Designing a nanobody against a bacterial anti-sigma factor antagonist

The site on this bacterial anti-sigma factor antagonist combines helix and loop, with aliphatic and aromatic groups lying among hydroxyls and a charged arginine. A binder must cover the nonpolar surface without crowding it, and without taking water from polar groups that find no new partner.

Target sequence: MQMRSFWDQDVYVIELAGKLMGGPDSEGFHSQVKEAVQRGGRNVIVDLRGVDWLNSWGVGLLVSAYTTIKNSGGQLALVGCSPKVMTVFKMTRFDSVFIFADSVTGAVSKF

Starting nanobody (VHH) sequence: EVQLVESGGGLVQAGGSLRLSCVASGISIKNDILAWYRQPPGNERDWVATILFDVARYADSVKGRFTVSRDNAKNTLYLQMNSLEPEDTATYYCWDQNAKIWGQGTLVTVSS

Predicted complex (target, then binder):
């Protein structure tokens, strides 16, 4: 899993690519989410356009981010979920937890 | 060696309460997506509730009456069932989505 993060105005964007499977990827991702919150990030976007697969551990990473951000008073949106990725959210019953959008711009409008 | 064992089922009058437990052995459940399902007599197995960390989701039919929770130190999943109705009569199963393991089930009978 590759990861890149940056500010887009007042929104913190975390771009992910590859497979979201948990394991070693967890520590880096958790650190980026904590950094966003520590730097005053109220609105966080995880960009999943480059993610071609996730499993239940991958769902766990995103739910962990949701909890961290919500507990700080912020909001999390997921952008660019493929139909395959969306199916995993539905199967695990977490499809109603997140704000979903097709793009970063679309997610910003839903905050 | 790896198993989930439900307990706490029984006969209860409508309006009553029960607490179900699901004890896991041979695996740690602390990072797993855990769920309760139920199978009414002569029917398919229906989703009841799911929990991961402190985030819980409920079927509409039980929302406000049932509470799913977990105790990671005891490696145990719970279902608190309040305001029970005869339609809640079923065998209740716990499910670990990550390990893909079912429990054996515990029977709950709600009499009117």
């Amino acid at each position: 899993m590759q990861m890149r993060s940056f500010w887009d105005q007042d929104v913190y964007v975390i771009e992910l690519a590859g497979k979201l499977m948990g394991g070693p990827d967890s520590e880096g991702f958790h650190s980026q989410v904590k950094e966003a919150v520590q730097r005053g990030g109220r609105n966080v976007i995880v960009d999943l356009r480059g993610v071609d697969w996730l499993n239940s551990w991958g769902v766990g990473l995103l739910v962990s981010a949701y909890t961290t951000i919500k507990n700080s008073g912020g909001q999390l949106a997921l952008v660019g979920c493929s139909p395959k990725v969306m199916t995993v959210f539905k199967m695990t019953r977490f499809d109603s937890v997140f704000i979903f959008a097709d793009s970063v711009t679309g997610a910003v409008s839903k905050f | 060696e790896v198993q989930l064992v439900e307990s706490g089922g029984g006969l209860v009058q409508a309006g009553g309460s029960l607490r179900l437990s699901c004890v896991a052995s041979g695996i740690s459940i602390k990072n797993d997506i855990l769920a309760w399902y139920r199978q009414p007599p002569g029917n398919e197995r229906d989703w009841v509730a799911t929990i991961l960390f402190d985030v819980a989701r409920y079927a509409d039919s039980v929302k406000g009456r049932f509470t799913v929770s977990r105790d990671n130190a005891k490696n145990t999943l719970y279902l608190q069932m309040n305001s029970l109705e005869p339609e809640d009569t079923a065998t209740y199963y716990c499910w670990d989505q990550n390990a893909k393991i079912w429990g054996q089930g515990t029977l709950v009978t709600v009499s009117s």

Residues are numbered sequentially along each chain, not by an antibody scheme. All structures here are modelled, and the effect of each change is inferred from a computed assessment of the interface, not measured.

At the start, the binder's I33 in CDR1 rests against target S56, V59, T92 and F94. From CDR2, L52, F53 and V55 gather around target V63, while T50, R57 and framework W47 meet target R93. In CDR3, N98 touches target W57. Every change is made to the binder and compared with the best design so far.

Step 1. I33F, in CDR1, comes out far behind in the prediction. Isoleucine fits among target S56, V59, T92 and F94, but with phenylalanine the binder can no longer be placed reliably. The larger, rigid ring may not fit the same space. The starting design is kept.

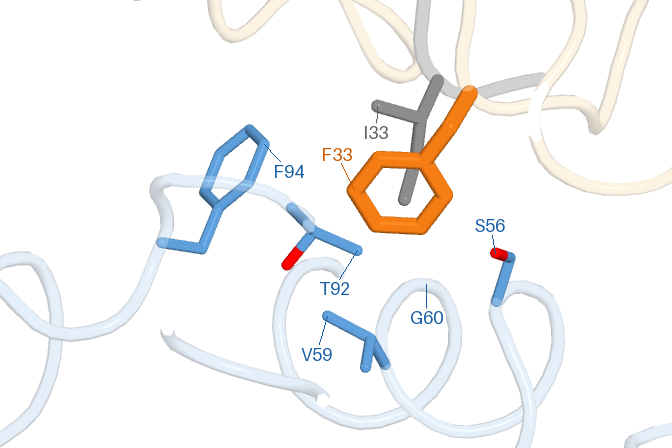
I33F near target S56, V59, T92 and F94, with the old side chain in gray, the new one in orange and target residues in blue. In every panel, a dashed line is a polar contact in that particular model; the text follows the consensus of the predictions, so the two can differ.

Step 2. R57K, in CDR2, is predicted to bind worse. Arginine lies against target R93, whereas lysine leaves it and forms a hydrogen bond to target S96. Since the charge is unchanged, the likely explanation is that the new bond does not repay the lost contact. Arginine stays.

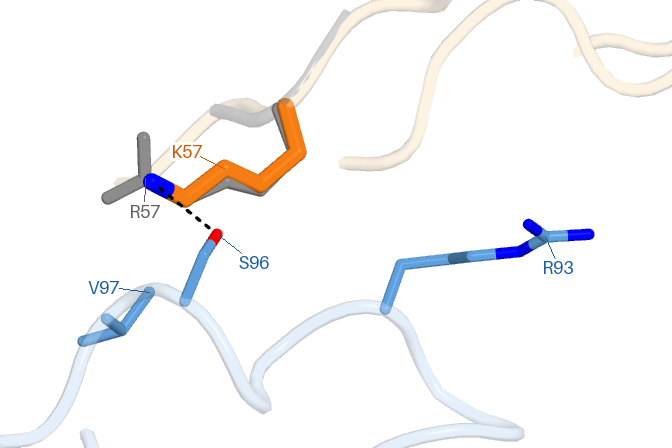
R57K with target R93, S96 and V97.

Step 3. Q97I and N98A, made together in CDR3, are strongly disfavored by the calculation. Glutamine only grazes target S56 and T92, while isoleucine settles against T92. Alanine keeps the contact with target W57, and binder L52 gains one with target G60. These contacts do not explain the decline, and neither change is retained.

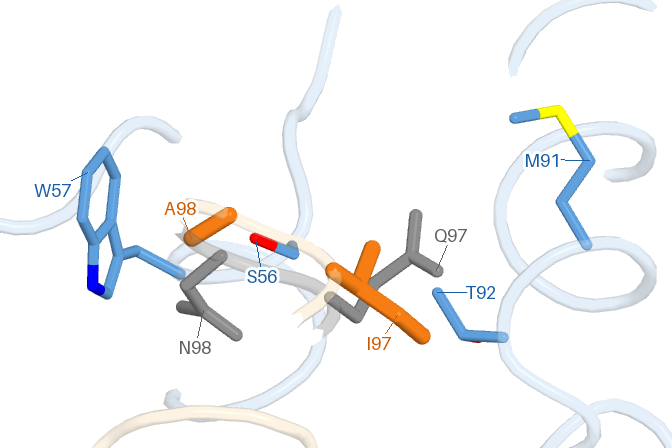
Q97I and N98A with target S56, W57, M91 and T92.

Step 4. D32Y, in CDR1, is predicted to be beneficial. Aspartate hardly reaches target W57, but tyrosine lies against it, plausibly because an aromatic ring suits the broad indole better than a short carboxylate does. Binder L52 also gains contact with target G60, and binder Q97 with target T92. This becomes the best design so far.

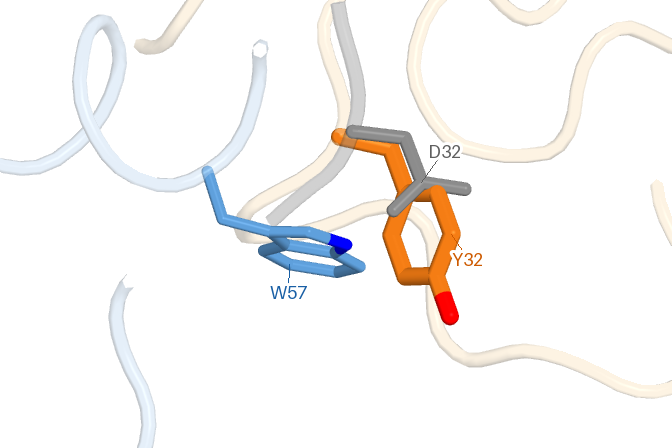
D32Y with target W57.

Step 5. The CDR3 pair Q97D and A99L comes out ahead in the prediction. Glutamine rests on target T92, whereas aspartate hydrogen-bonds to target S56, with backbone as well as side chain involved. Binder N98 also moves against S56. Neither alanine nor leucine at 99 has a lasting target contact, so the new bonds are a plausible source of the gain, though the two changes cannot be separated. Both are carried forward.

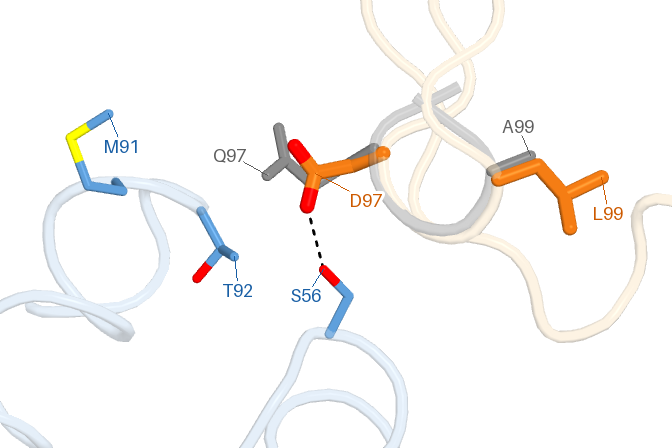
Q97D and A99L with target S56, M91 and T92.

Step 6. I33E in CDR1, combined with D97Q in CDR3, is predicted to be highly deleterious, and no dependable binding arrangement emerges. The first change puts a charge where isoleucine meets nonpolar target V59 and F94, and the second removes the aspartate bonded to target S56. Burying a carboxylate is probably costly, but its share of the loss is unknown. Both are discarded.

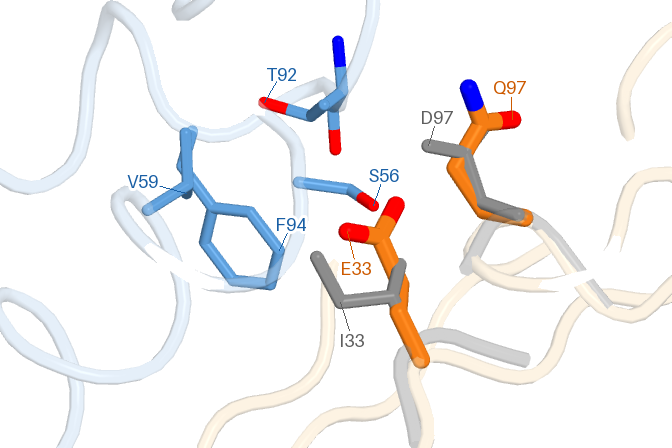
I33E and D97Q with target S56, V59, T92 and F94.

Step 7. With R57V in CDR2 and D97E in CDR3, the design is predicted to bind better. Valine gives up arginine's contact with target V97 but stays against target R93, and removing a positive charge there may relieve repulsion. Glutamate exchanges aspartate's bonds to target S56 for contact with target T92, which binder I33 leaves. Binder N98 now hydrogen-bonds to S56 instead of simply resting against it. Credit belongs to the pair, and both changes enter the best design so far.

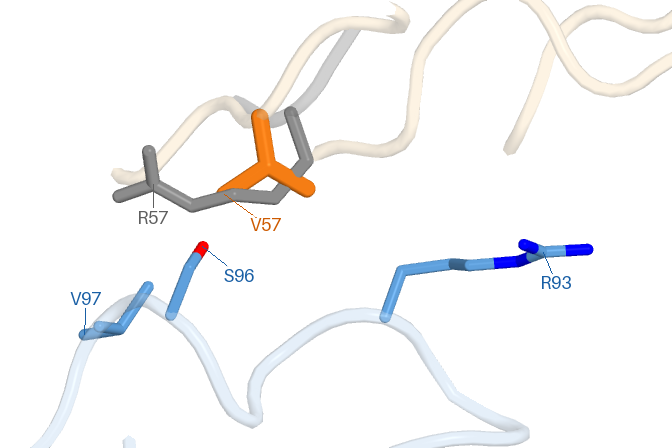
R57V with target R93, S96 and V97.

Step 8. I33T in CDR1 and N98F in CDR3 together fall far behind in the prediction. Threonine touches target T92 in place of S56, V59 and F94. Phenylalanine loses asparagine's bond to target S56 and its contact with target W57, lying instead against N55, S56, V88 and T92. The binder shifts: its Y32 leaves target W57, and its F53 moves from target V63 and S64 to G60. The new contacts apparently cannot replace the old, and the pair is dropped.

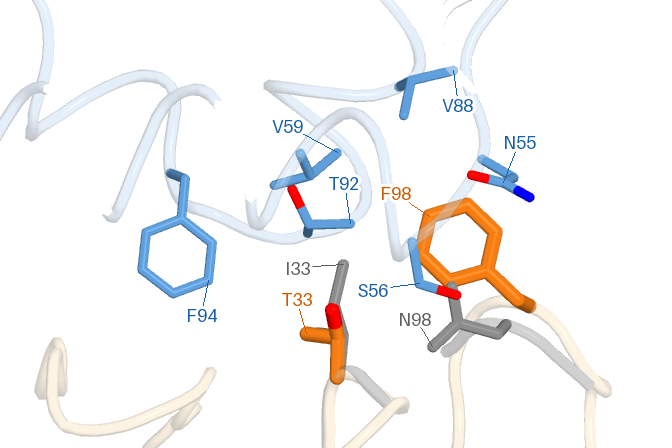
I33T and N98F, with the old binder laid onto the new pose, near target N55, S56, V59, V88, T92 and F94.

Step 9. The calculation strongly disfavors I33W in CDR1. Tryptophan keeps isoleucine's contacts with target S56, V59 and F94 and adds T92. However, binder Y32 loses target W57, binder T50 loses target R93, and binder L52 loses target G60. The bulky ring seems to prop the surfaces apart, in keeping with the phenylalanine result in step 1. Isoleucine remains.

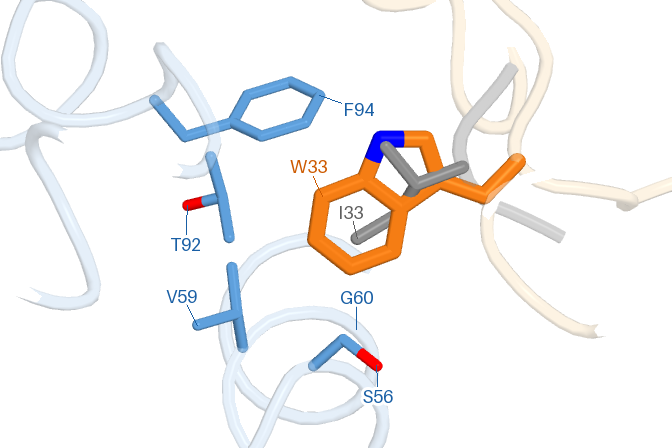
I33W with target S56, V59, G60, T92 and F94.

Step 10. T50V and L52M, both in CDR2, are predicted to be about neutral. Valine, similar in shape to threonine, still meets target R93 and F94. Methionine keeps leucine's contacts with target G60 and V63 but not F94. Binder E97 and N98 gain backbone-mediated bonds to target S56, and binder L99 reaches target W57, while binder I33 leaves S56 and binder V57 leaves R93. Gains and losses may cancel, and the best design so far stands.

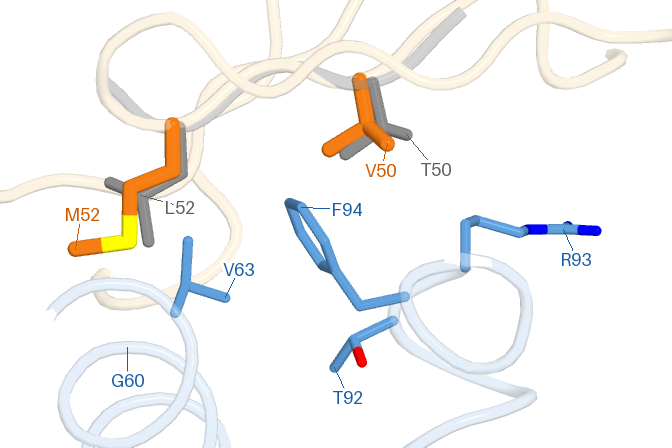
T50V and L52M with target G60, V63, T92, R93 and F94.

Step 11. E97R, in CDR3, is predicted to bind worse. Arginine keeps glutamate's contact with target T92, reaches target M91 and hydrogen-bonds to its backbone. Binder I33 also regains T92, but binder N98 loses its bond to target S56. That loss, or the reversal of charge, may outweigh the added contacts. Glutamate is retained.

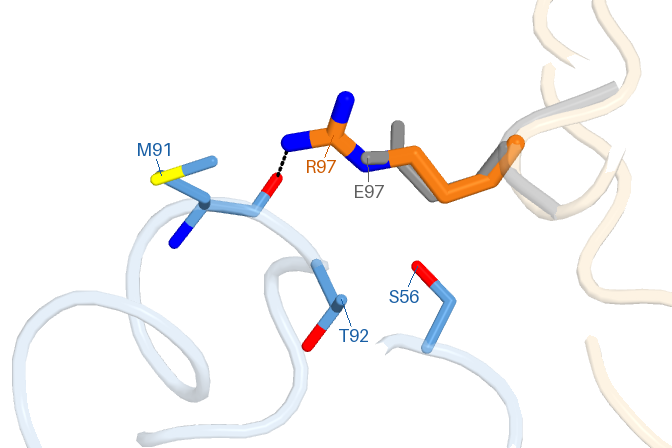
E97R with target S56, M91 and T92.

Step 12. Y32R, in CDR1, comes out behind in the prediction. Both side chains touch target W57, so the contacts alone do not account for the difference. Tyrosine has now outperformed both aspartate and arginine, suggesting that a neutral ring suits this indole better than a charged group. Tyrosine stays.

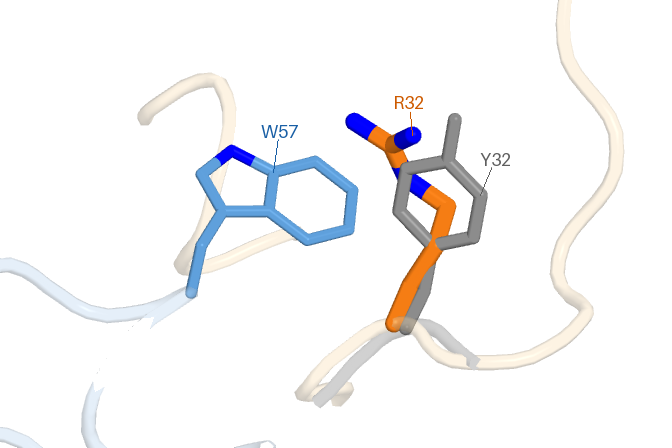
Y32R with target W57.

Step 13. The CDR2 changes F53V and V55Y are predicted to bind much worse. Phenylalanine covers target V63 and S64, whereas valine makes no steady contact. At 55, tyrosine keeps target Y66 and gains T67 but gives up V63, F94 and V97. Binder N98 loses its bond to target S56, although binder I33 regains target T92. Uncovering the nonpolar patch around V63 is a likely cause, and neither change is kept.

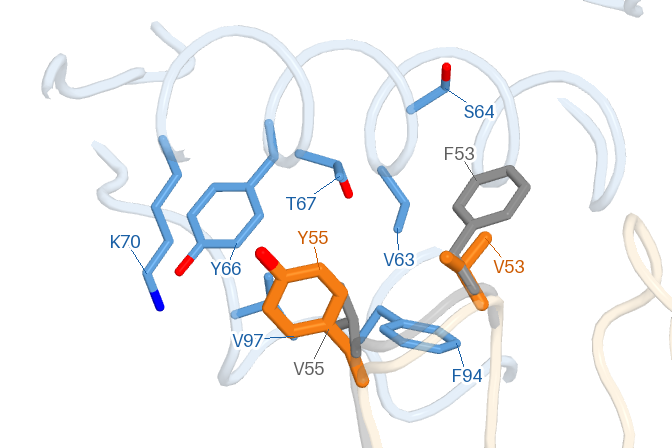
F53V and V55Y with target V63, S64, Y66, T67, F94 and V97.

Step 14. Pairing I51V with F53V in CDR2 is also predicted to be strongly deleterious. Position 51 only brushes target F94 with either side chain, while valine at 53 again fails to hold target V63 and S64. Loss of the ring is the likelier cause, although F53V is not tested alone and I51V could affect the loop's shape. The pair is set aside.

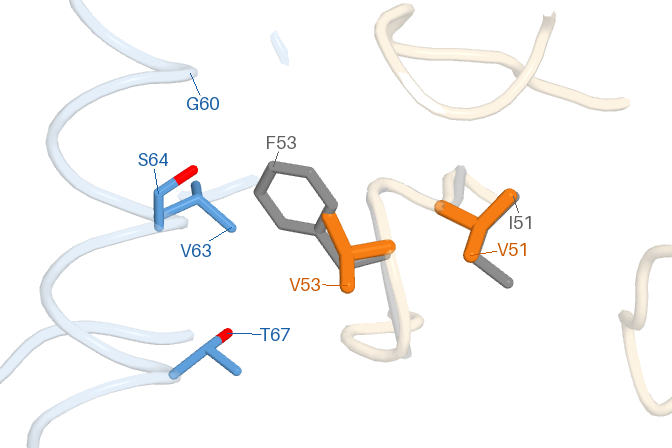
I51V and F53V with target G60, V63, S64 and T67.

Step 15. T50V with D54E, in CDR2, leaves the prediction essentially unchanged. Valine again preserves threonine's contacts with target R93 and F94. Aspartate scarcely meets target T67, whereas the longer glutamate lies against it and hydrogen-bonds to target N71. Binder V57 trades R93 for F94. The new bond may do little more than replace bonds to water, and neither change is adopted.

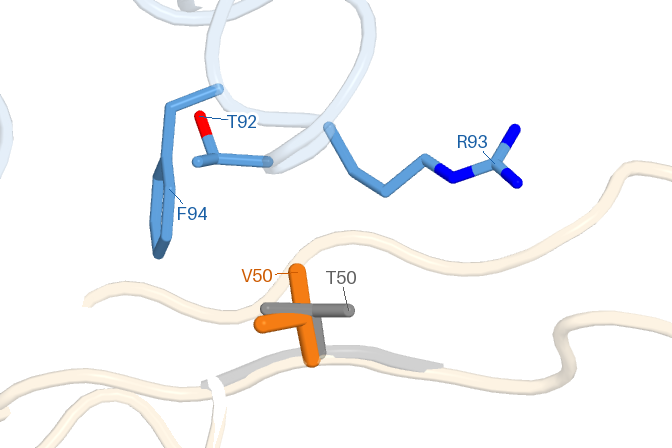
T50V with target T92, R93 and F94.

Step 16. F53L and V57I, in CDR2, are together disfavored by the calculation. Leucine keeps phenylalanine's contacts with target V63 and S64, and isoleucine extends valine's reach from target R93 to F94 and V97. Binder I33 also regains target T92. The contacts do not explain the decline, though leucine may cover the helix less fully than a flat ring. Both changes are left out.

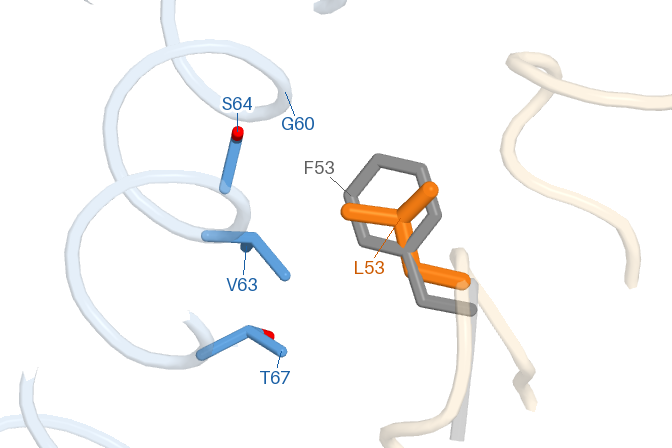
F53L with target G60, V63, S64 and T67.

The best design overall is the one from step 7, carrying D32Y, R57V, Q97E and A99L. It is predicted to bind far better than the starting nanobody, and its interface is modelled with confidence.

Final sequence: EVQLVESGGGLVQAGGSLRLSCVASGISIKNYILAWYRQPPGNERDWVATILFDVAVYADSVKGRFTVSRDNAKNTLYLQMNSLEPEDTATYYCWDENLKIWGQGTLVTVSS

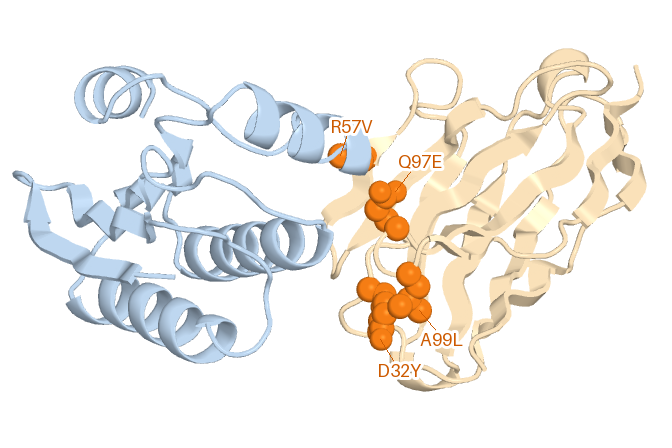
The whole final complex, with the target in pale blue, the binder in pale orange and side chains that differ from the start as orange spheres.

For this target, the predictions favor a closely fitted nonpolar core: binder I33 against target V59 and F94, and binder L52, F53 and V55 around target V63. They favor aromatic rings at binder 32, beside target W57, and probably at 53. Near target R93, binder W47 and T50 persist, and a small neutral valine at 57 is favored in combination with glutamate at 97. In CDR3, the favored designs have an acidic residue at 97 and asparagine at 98, with one or the other hydrogen-bonded to target S56. Binder positions 50, 52 and 54 tolerate the conservative pairs tried, without predicted gain.

The predictions argue against large rings at binder 33, arginine at 32 or 97, and lysine at 57. With less certainty, because these changes came in pairs, they also disfavor polar residues at 33, smaller side chains at 53, tyrosine at 55 and replacement of N98. An added contact or hydrogen bond is not enough on its own to improve the predicted binding.